User: The target is an archaeal KH domain-containing protein: MNTKVVFDINVLNIMKTFDNVTHAKLKDCIVEEEKIIFIVSENELSKAIGKNASNVKRLAEILKKKIKIVEFSSDTLKLIKNFIHPLKADNIYEENGIVVLESADSKVKGLLIGRAAQNLRKLEEYIRRYVDVKEIKVV
The starting minibinder is: MNKKEIMEEYGKMAVDFILEAAEKEDGPGLFSGGYDPSDLEFVIEEELDENPNMTKEEALEFIEKKLDEYAKFIKKIDEERKQ

The two are predicted to dock like this:
Amino acid sequence: MNTKVVFDINVLNIMKTFDNVTHAKLKDCIVEEEKIIFIVSENELSKAIGKNASNVKRLAEILKKKIKIVEFSSDTLKLIKNFIHPLKADNIYEENGIVVLESADSKVKGLLIGRAAQNLRKLEEYIRRYVDVKEIKVV
Amino acid sequence: MNKKEIMEEYGKMAVDFILEAAEKEDGPGLFSGGYDPSDLEFVIEEELDENPNMTKEEALEFIEKKLDEYAKFIKKIDEERKQ
């Protein structure tokens, strides 16, 4: 399976479908086994989702995968906040290339980390497409 | 209606919803298994804005209904993908 960001034919077809359905400005597309993450330009989130989530539902039906729409930001901490939405950290900060997500809620911490740190490692992988981050930690 | 209060309650319901979905999929990635109901937050806010006379009880019933509909929709997509 090709897991790279390089725009192969399958990814290009998926991006074209996104454009046809939403007409929102797309920055990137992450295709995984069960889901597709569409990263849209700033201020394109509402347009991409559509009224009553109609565009997201349409995309899911056509592509036979779960759909997540993430708004891009050139601010690393904001981008991370957008990726973990609807989960919210009490505080997000960066120190020496390490991003720290703080949460007093043990359920939220568990979800951010995921089983065997799977979610946290996925988040690092996604952010590294755009920014050179050493590590993301949850405390 | 107190929209801020309603959206805070939605936040708690969304966390529980995500927890339940994650248990069913046994450790999916950050974005699988209906882990991200962000679309629903937007839908709920629009409904509250369009219906300012909605009671708190009516708003919470709407949220619960939407979470249930979303869960059923995601399950349908998963089943169709596995065919």

Advisor: All structures and binding changes here are computed predictions for each variant, not measurements.

User: Identify the impact of D36N, E50F and K66E on binding strength.

Advisor: Predicted binding strength falls sharply. In the starting design, our reference, binder loop residue Asp36 forms a salt bridge with target Lys68, and Glu50 in helix 2 forms one with target Lys51. The binder's own Lys66 only grazes target Asn52. Neither Asn nor Phe can keep a salt bridge, but the variant cannot be placed reliably, so the cause is uncertain.

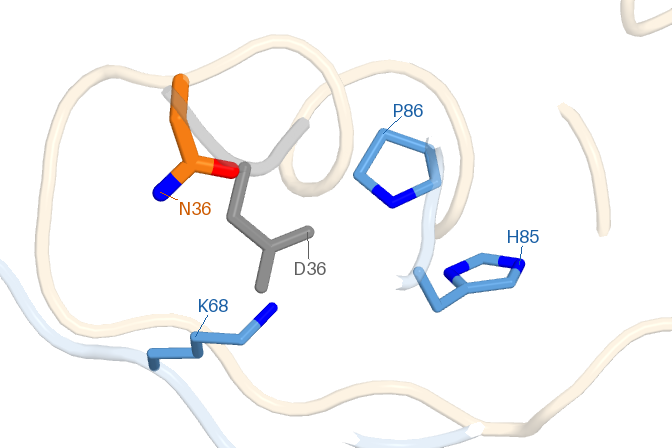
D36N laid onto the earlier pose near target Lys68, His85 and Pro86, with the old side chain gray, the new one orange and the target blue. Here and below, any dashes link polar atoms that lie close in one sampled model; only those that persist from model to model count as bonds in the text.

User: Does D39I compromise recognition of the target?

Advisor: No, predicted recognition improves, and this design becomes the reference. In binder helix 2, Ile39 rests against target Ile49 and Val56, just as Asp39 does. This hydrophobic patch probably prefers a branched hydrocarbon to a carboxylate, which is costly to shield from water.

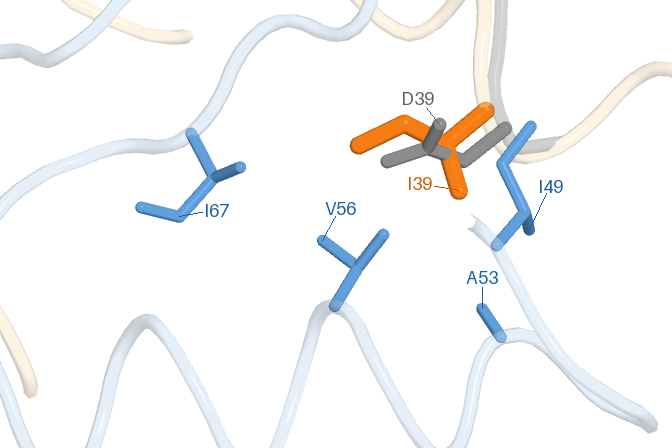
D39I beside target Ile49 and Val56.

User: Is binding lost with L30I, V43I and E80L?

Advisor: No, it's predicted to be preserved, and the reference stays. In the binder's loop, Ile30 keeps Leu30's packing on target Ile84 and Leu87 but loses its contacts with Leu111 and Asn119. In helix 2, Ile43 meets target Asn52 and Ala53 as Val43 does. In helix 3, Leu80 still touches target Lys64 without Glu80's salt bridge, suggesting that this pairing is dispensable.

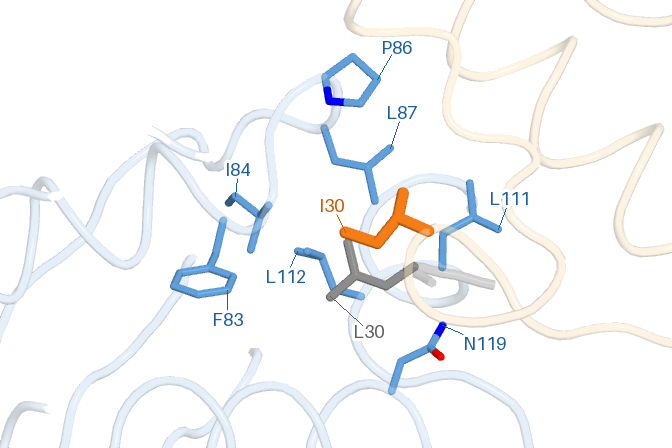
L30I among target Ile84, Leu87, Leu111 and Asn119.

User: Does the variant with A22V, D36K and I74N show enhanced affinity over the reference?

Advisor: No, predicted affinity is greatly diminished. Val22 in binder helix 1 packs against target Leu111, which Ala22 only brushes. However, Lys36 loses the salt bridge to target Lys68, and Asn74 in helix 3 loses Ile74's packing on target Lys66. Putting a positive charge where an acid meets a lysine is a plausible cause, though it isn't tested alone.

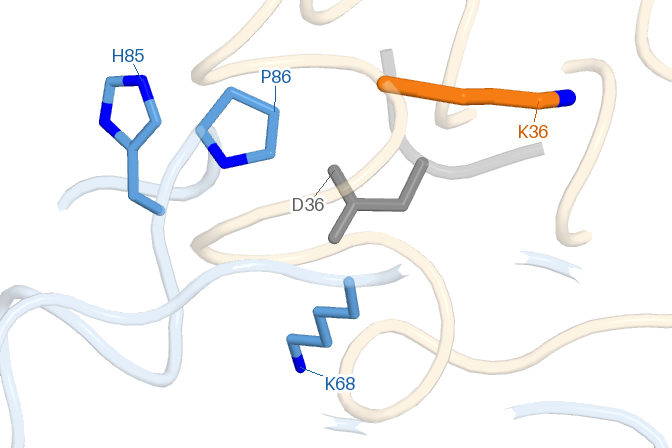
D36K near target Lys68, His85 and Pro86.

User: How would you describe the impact of E46I on binding?

Advisor: Strongly negative, the prediction suggests. Glu46 in binder helix 2 hydrogen-bonds to the backbone of target Asn52, which an isoleucine side chain cannot do. No reliable binding pose emerges for the variant. As this is a lone swap, the position seems to matter, perhaps through glutamate's charge as well as its hydrogen bond.

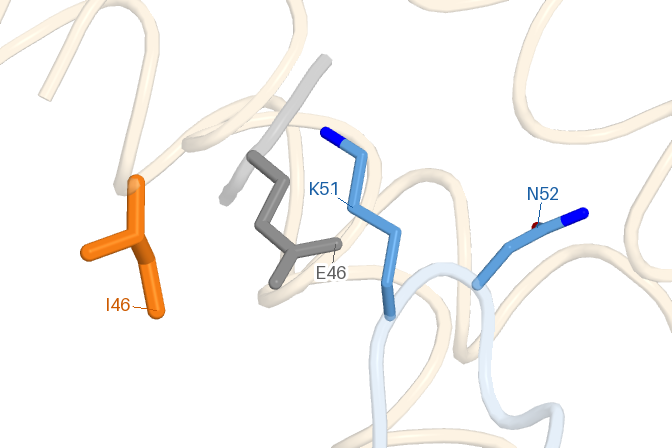
E46I laid onto the earlier pose near target Lys51 and Asn52.

User: Do F42Y, L67F and I74E leave binding intact?

Advisor: Yes, and they are predicted to improve it, so all three enter the reference. In binder helix 2, Phe42 lies against target Leu45, Ser46 and Ile49, while Tyr42 keeps only Ile49. In helix 3, position 67 has no lasting target contact either way. Glu74 packs on target Lys66 like Ile74, and its negative charge may suit that neighbor. Binder Lys66 also gains a hydrogen bond to target Asn52. No one swap can take the credit.

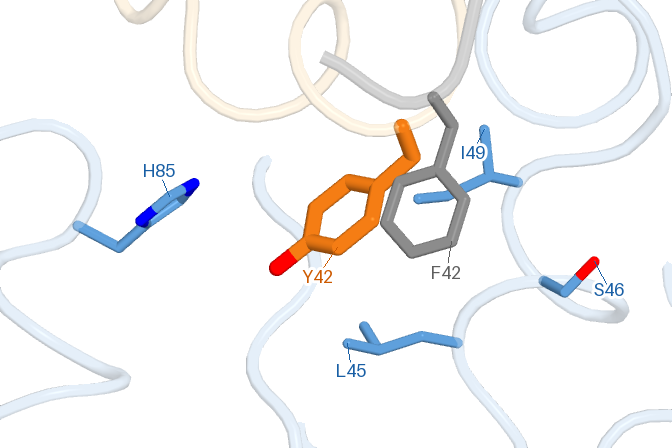
F42Y beside target Leu45, Ser46 and Ile49.

User: Identify the impact of I39V and E50K on binding strength.

Advisor: Predicted binding strength increases, and both swaps join the reference. Of Ile39's target partners, Ile49, Val56 and Ile69, the smaller Val39 keeps only Val56. Binder Lys50 gives up the salt bridge to target Lys51. Those losses don't explain a gain, but the binder's loop might: Ser32 now forms backbone hydrogen bonds with target Glu34 and Lys35, and binder Gly34 also bonds to Lys35.

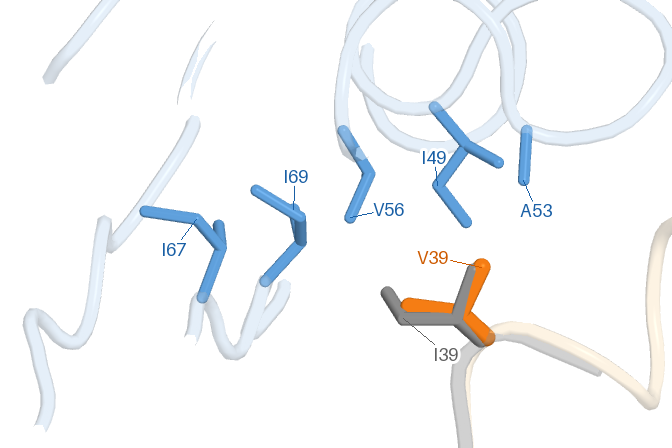
I39V near target Ile49, Val56 and Ile69.

User: Do G27M, G33W and V43H compromise recognition?

Advisor: Yes, predicted recognition is severely compromised. The backbones of binder loop residues Gly27 and Gly33 hydrogen-bond to target Arg115 and Lys66, respectively. Met27 has no lasting contact, and Trp33 lies against target Leu87 and Leu111 instead. Binder His43 hydrogen-bonds to target Asn52 but loses Ala53. Glycine permits backbone shapes that other residues resist, so these swaps may distort the loop.

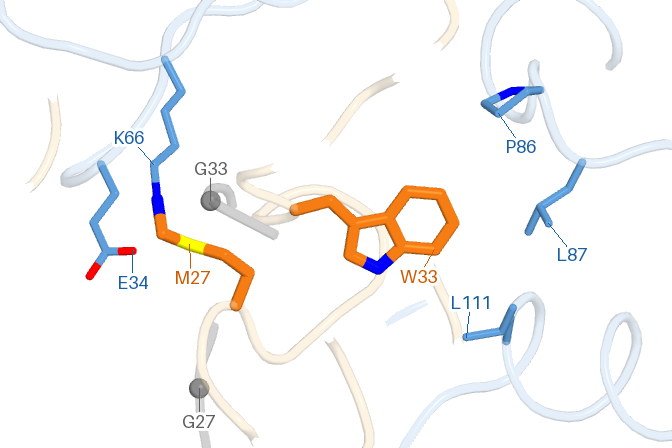
G33W and G27M, with the old binder laid onto the new pose, near target Lys66, Leu87 and Leu111.

User: Is binding lost with G27E and G33D?

Advisor: Predicted binding does decline. Both glycines' backbone hydrogen bonds disappear. Binder Asp33 gains a salt bridge to target Lys35, but Glu27 sits near the like charge of target Glu34, and binder Ser32 loses its backbone pairing. A new salt bridge apparently cannot make up for a disturbed loop.

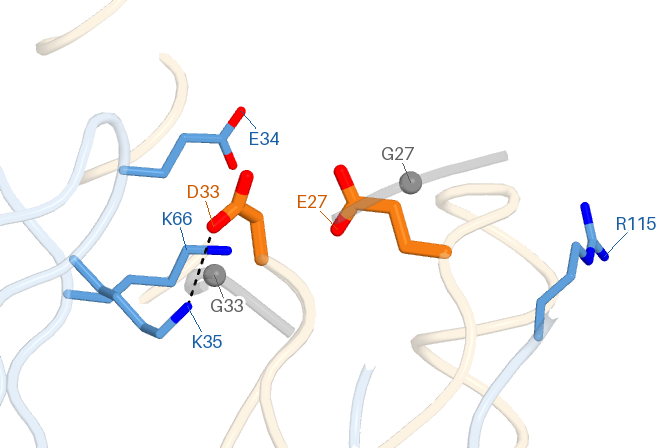
G33D and G27E near target Glu34, Lys35, Lys66 and Arg115.

User: Does the variant with E25G, P28S and D78L show enhanced affinity over the reference?

Advisor: No, predicted affinity is diminished. In the binder's loop, Gly25 loses only a faint contact with target Arg115, while Ser28 trades Pro28's packing on target Glu34 for glancing contacts with Gln118 and Asn119. In helix 3, Leu78 removes a like charge near target Glu34 but also the salt bridge to target Lys66. Binder Ser32's pairing goes again, perhaps because proline helps shape the loop.

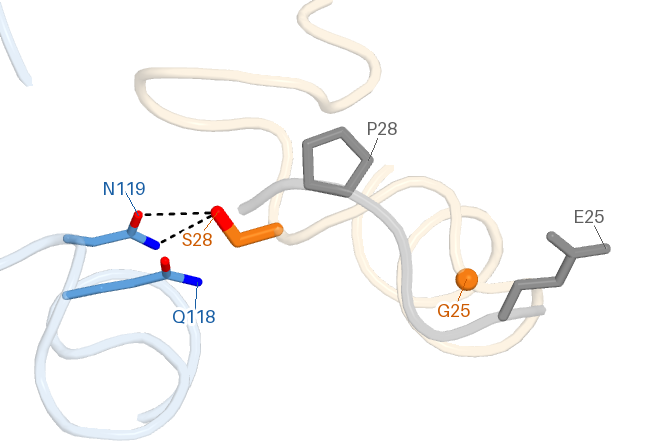
P28S and E25G, with the old binder laid onto the new pose, near target Gln118 and Asn119.

User: How would you describe the impact of E46Q and F73M on binding?

Advisor: Very negative, according to the prediction. Binder Glu46 only skims the target in this reference, as does Gln46. Phe73 in binder helix 3 covers target Lys57, Ala60 and Glu61, whereas Met73 reaches only Lys57. A broad ring probably fits this helical surface better, but E46I is harmful alone, so losing that glutamate may matter too.

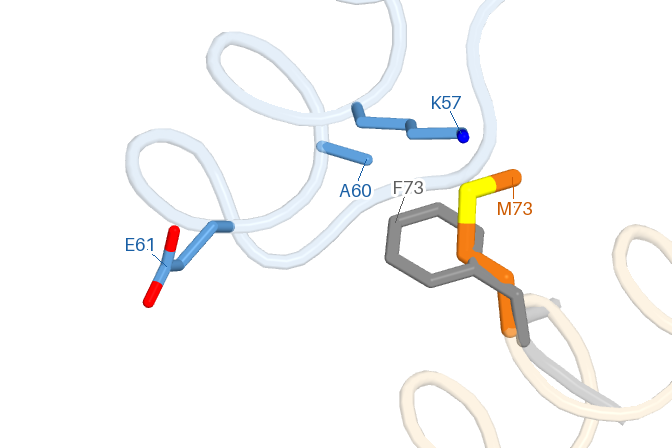
F73M against target Lys57, Ala60 and Glu61.

User: Do G29H and G33F leave binding intact?

Advisor: No, they are predicted to impair it. Binder Gly29 and Gly33 make backbone hydrogen bonds to target Gln118 and Lys66, and neither replacement holds a contact. Binder Ser32's pairing also disappears. This stretch seems to bind through its backbone, leaving little use for bulky side chains.

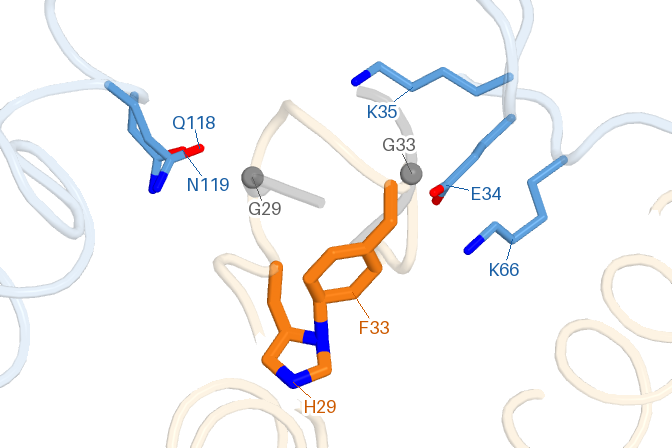
G33F and G29H near target Glu34, Lys35, Lys66 and Gln118.

User: Identify the impact of L19Y, S32Y and R81K on binding strength.

Advisor: Predicted binding strength drops steeply. Tyr19 in binder helix 1 keeps Leu19's contacts with target Lys107 and Leu111. In the loop, Tyr32 loses the backbone pairing and just brushes target Lys35. In helix 3, Lys81 keeps Arg81's salt bridge to target Glu34 but loses its packing and approaches the like charge of target Lys66. Either of the latter swaps could be responsible.

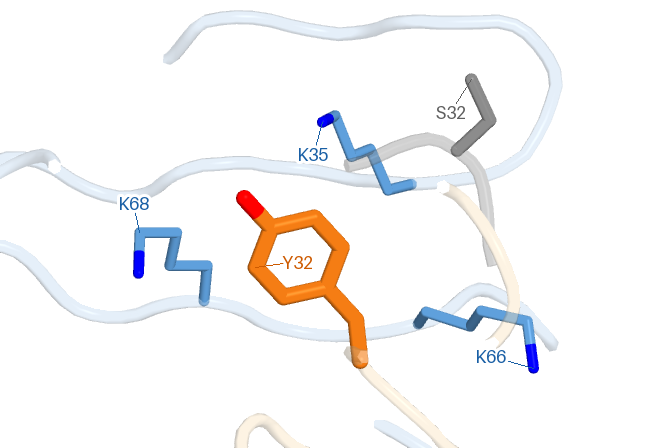
S32Y, with the old binder laid onto the new pose, near target Lys35, Lys66 and Lys68.

User: Do Y10N, F73V and E74S compromise recognition?

Advisor: Yes, predicted recognition suffers badly. Tyr10 in binder helix 1 rests on target Pro86, Phe73 on the target helix around Ala60, and Glu74 on target Lys66. None of the smaller replacements keeps a stable contact. The binder shifts, bringing its Tyr35 onto target Val56 and Lys57, which suggests that the lost contacts help fix its position.

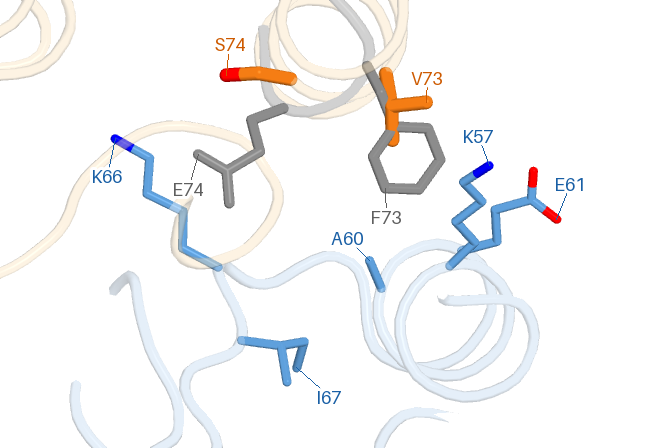
F73V and E74S near target Lys57, Ala60, Glu61 and Lys66.

User: Is binding lost with A14S, F31Y and V43F?

Advisor: Much of it is, by the prediction. Ser14 in binder helix 1 stays on target Pro86. In the loop, Phe31 nestles among target Lys68, Asn119, Lys122, Leu123 and Tyr126. Tyr31 hydrogen-bonds to the backbone of target Phe83 but keeps only Asn119 and Tyr126, so its hydroxyl may unseat the ring. Binder Phe43 also loses target Ala53, which could contribute.

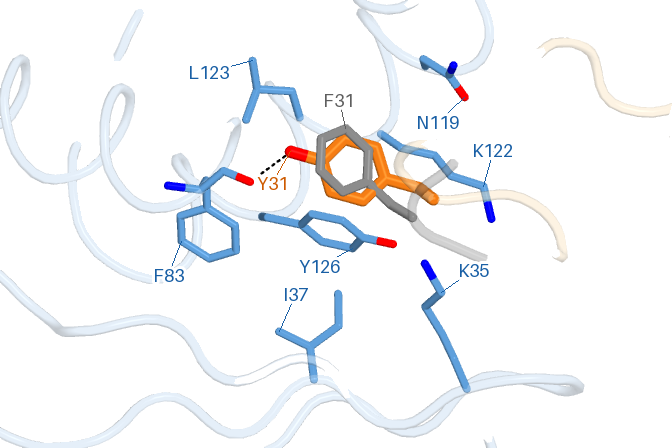
F31Y among target Phe83, Asn119, Lys122, Leu123 and Tyr126.

User: Does the variant with D26Y, V39M and R81D show enhanced affinity over the reference?

Advisor: No, predicted affinity is far lower. In the binder's loop, Tyr26 forfeits Asp26's salt bridge to target Arg115. Binder Met39 touches target Ile49 instead of Val56, and Asp81 turns a salt bridge with target Glu34 into a meeting of like charges. Poorer charge matching is a likely cause, though these swaps aren't separated.

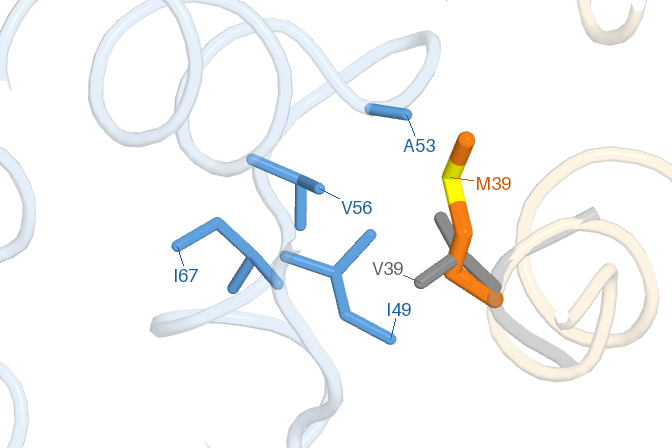
V39M near target Ile49 and Val56.

User: Which design is best overall, and what does this target want?

Advisor: The best carries D39V, F42Y, E50K, L67F and I74E. It is predicted to bind far better than the start, with a confidently modelled interface.

Its sequence is: MNKKEIMEEYGKMAVDFILEAAEKEDGPGLFSGGYDPSVLEYVIEEELDKNPNMTKEEALEFIEKKFDEYAKFEKKIDEERKQ

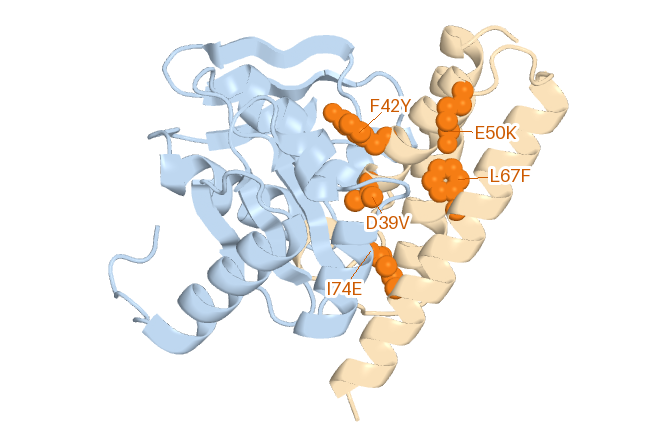
The final complex, with the target pale blue, the binder pale orange and side chains that differ from the start as orange spheres.

The predictions favor a binder loop that keeps Gly27, Pro28, Gly29, Ser32 and Gly33, letting its backbone hydrogen-bond to the target while Phe31 packs near target Leu123 and Tyr126.

In helix 2, they favor a branched hydrophobic residue at 39 against target Val56, a compact one at 43, an aromatic at 42 against target Ile49, and glutamate at 46. Binder Phe73 covers the surface around target Ala60, while Tyr10, Ile18 and Leu19 in helix 1 cover the patch containing target Pro86 and Leu111.

The favored charges pair binder Asp26 with target Arg115, Asp36 with target Lys68, Glu74 and Asp78 with target Lys66, and Arg81 with target Glu34. The starting salt bridges from binder positions 50 and 80 appear expendable.

The predictions argue against replacing the loop glycines, shrinking Phe73, removing Glu46 or reversing the charges at 36 and 81. Only D39I and E46I are tested alone, so the other preferences are inferred from contacts and combined swaps.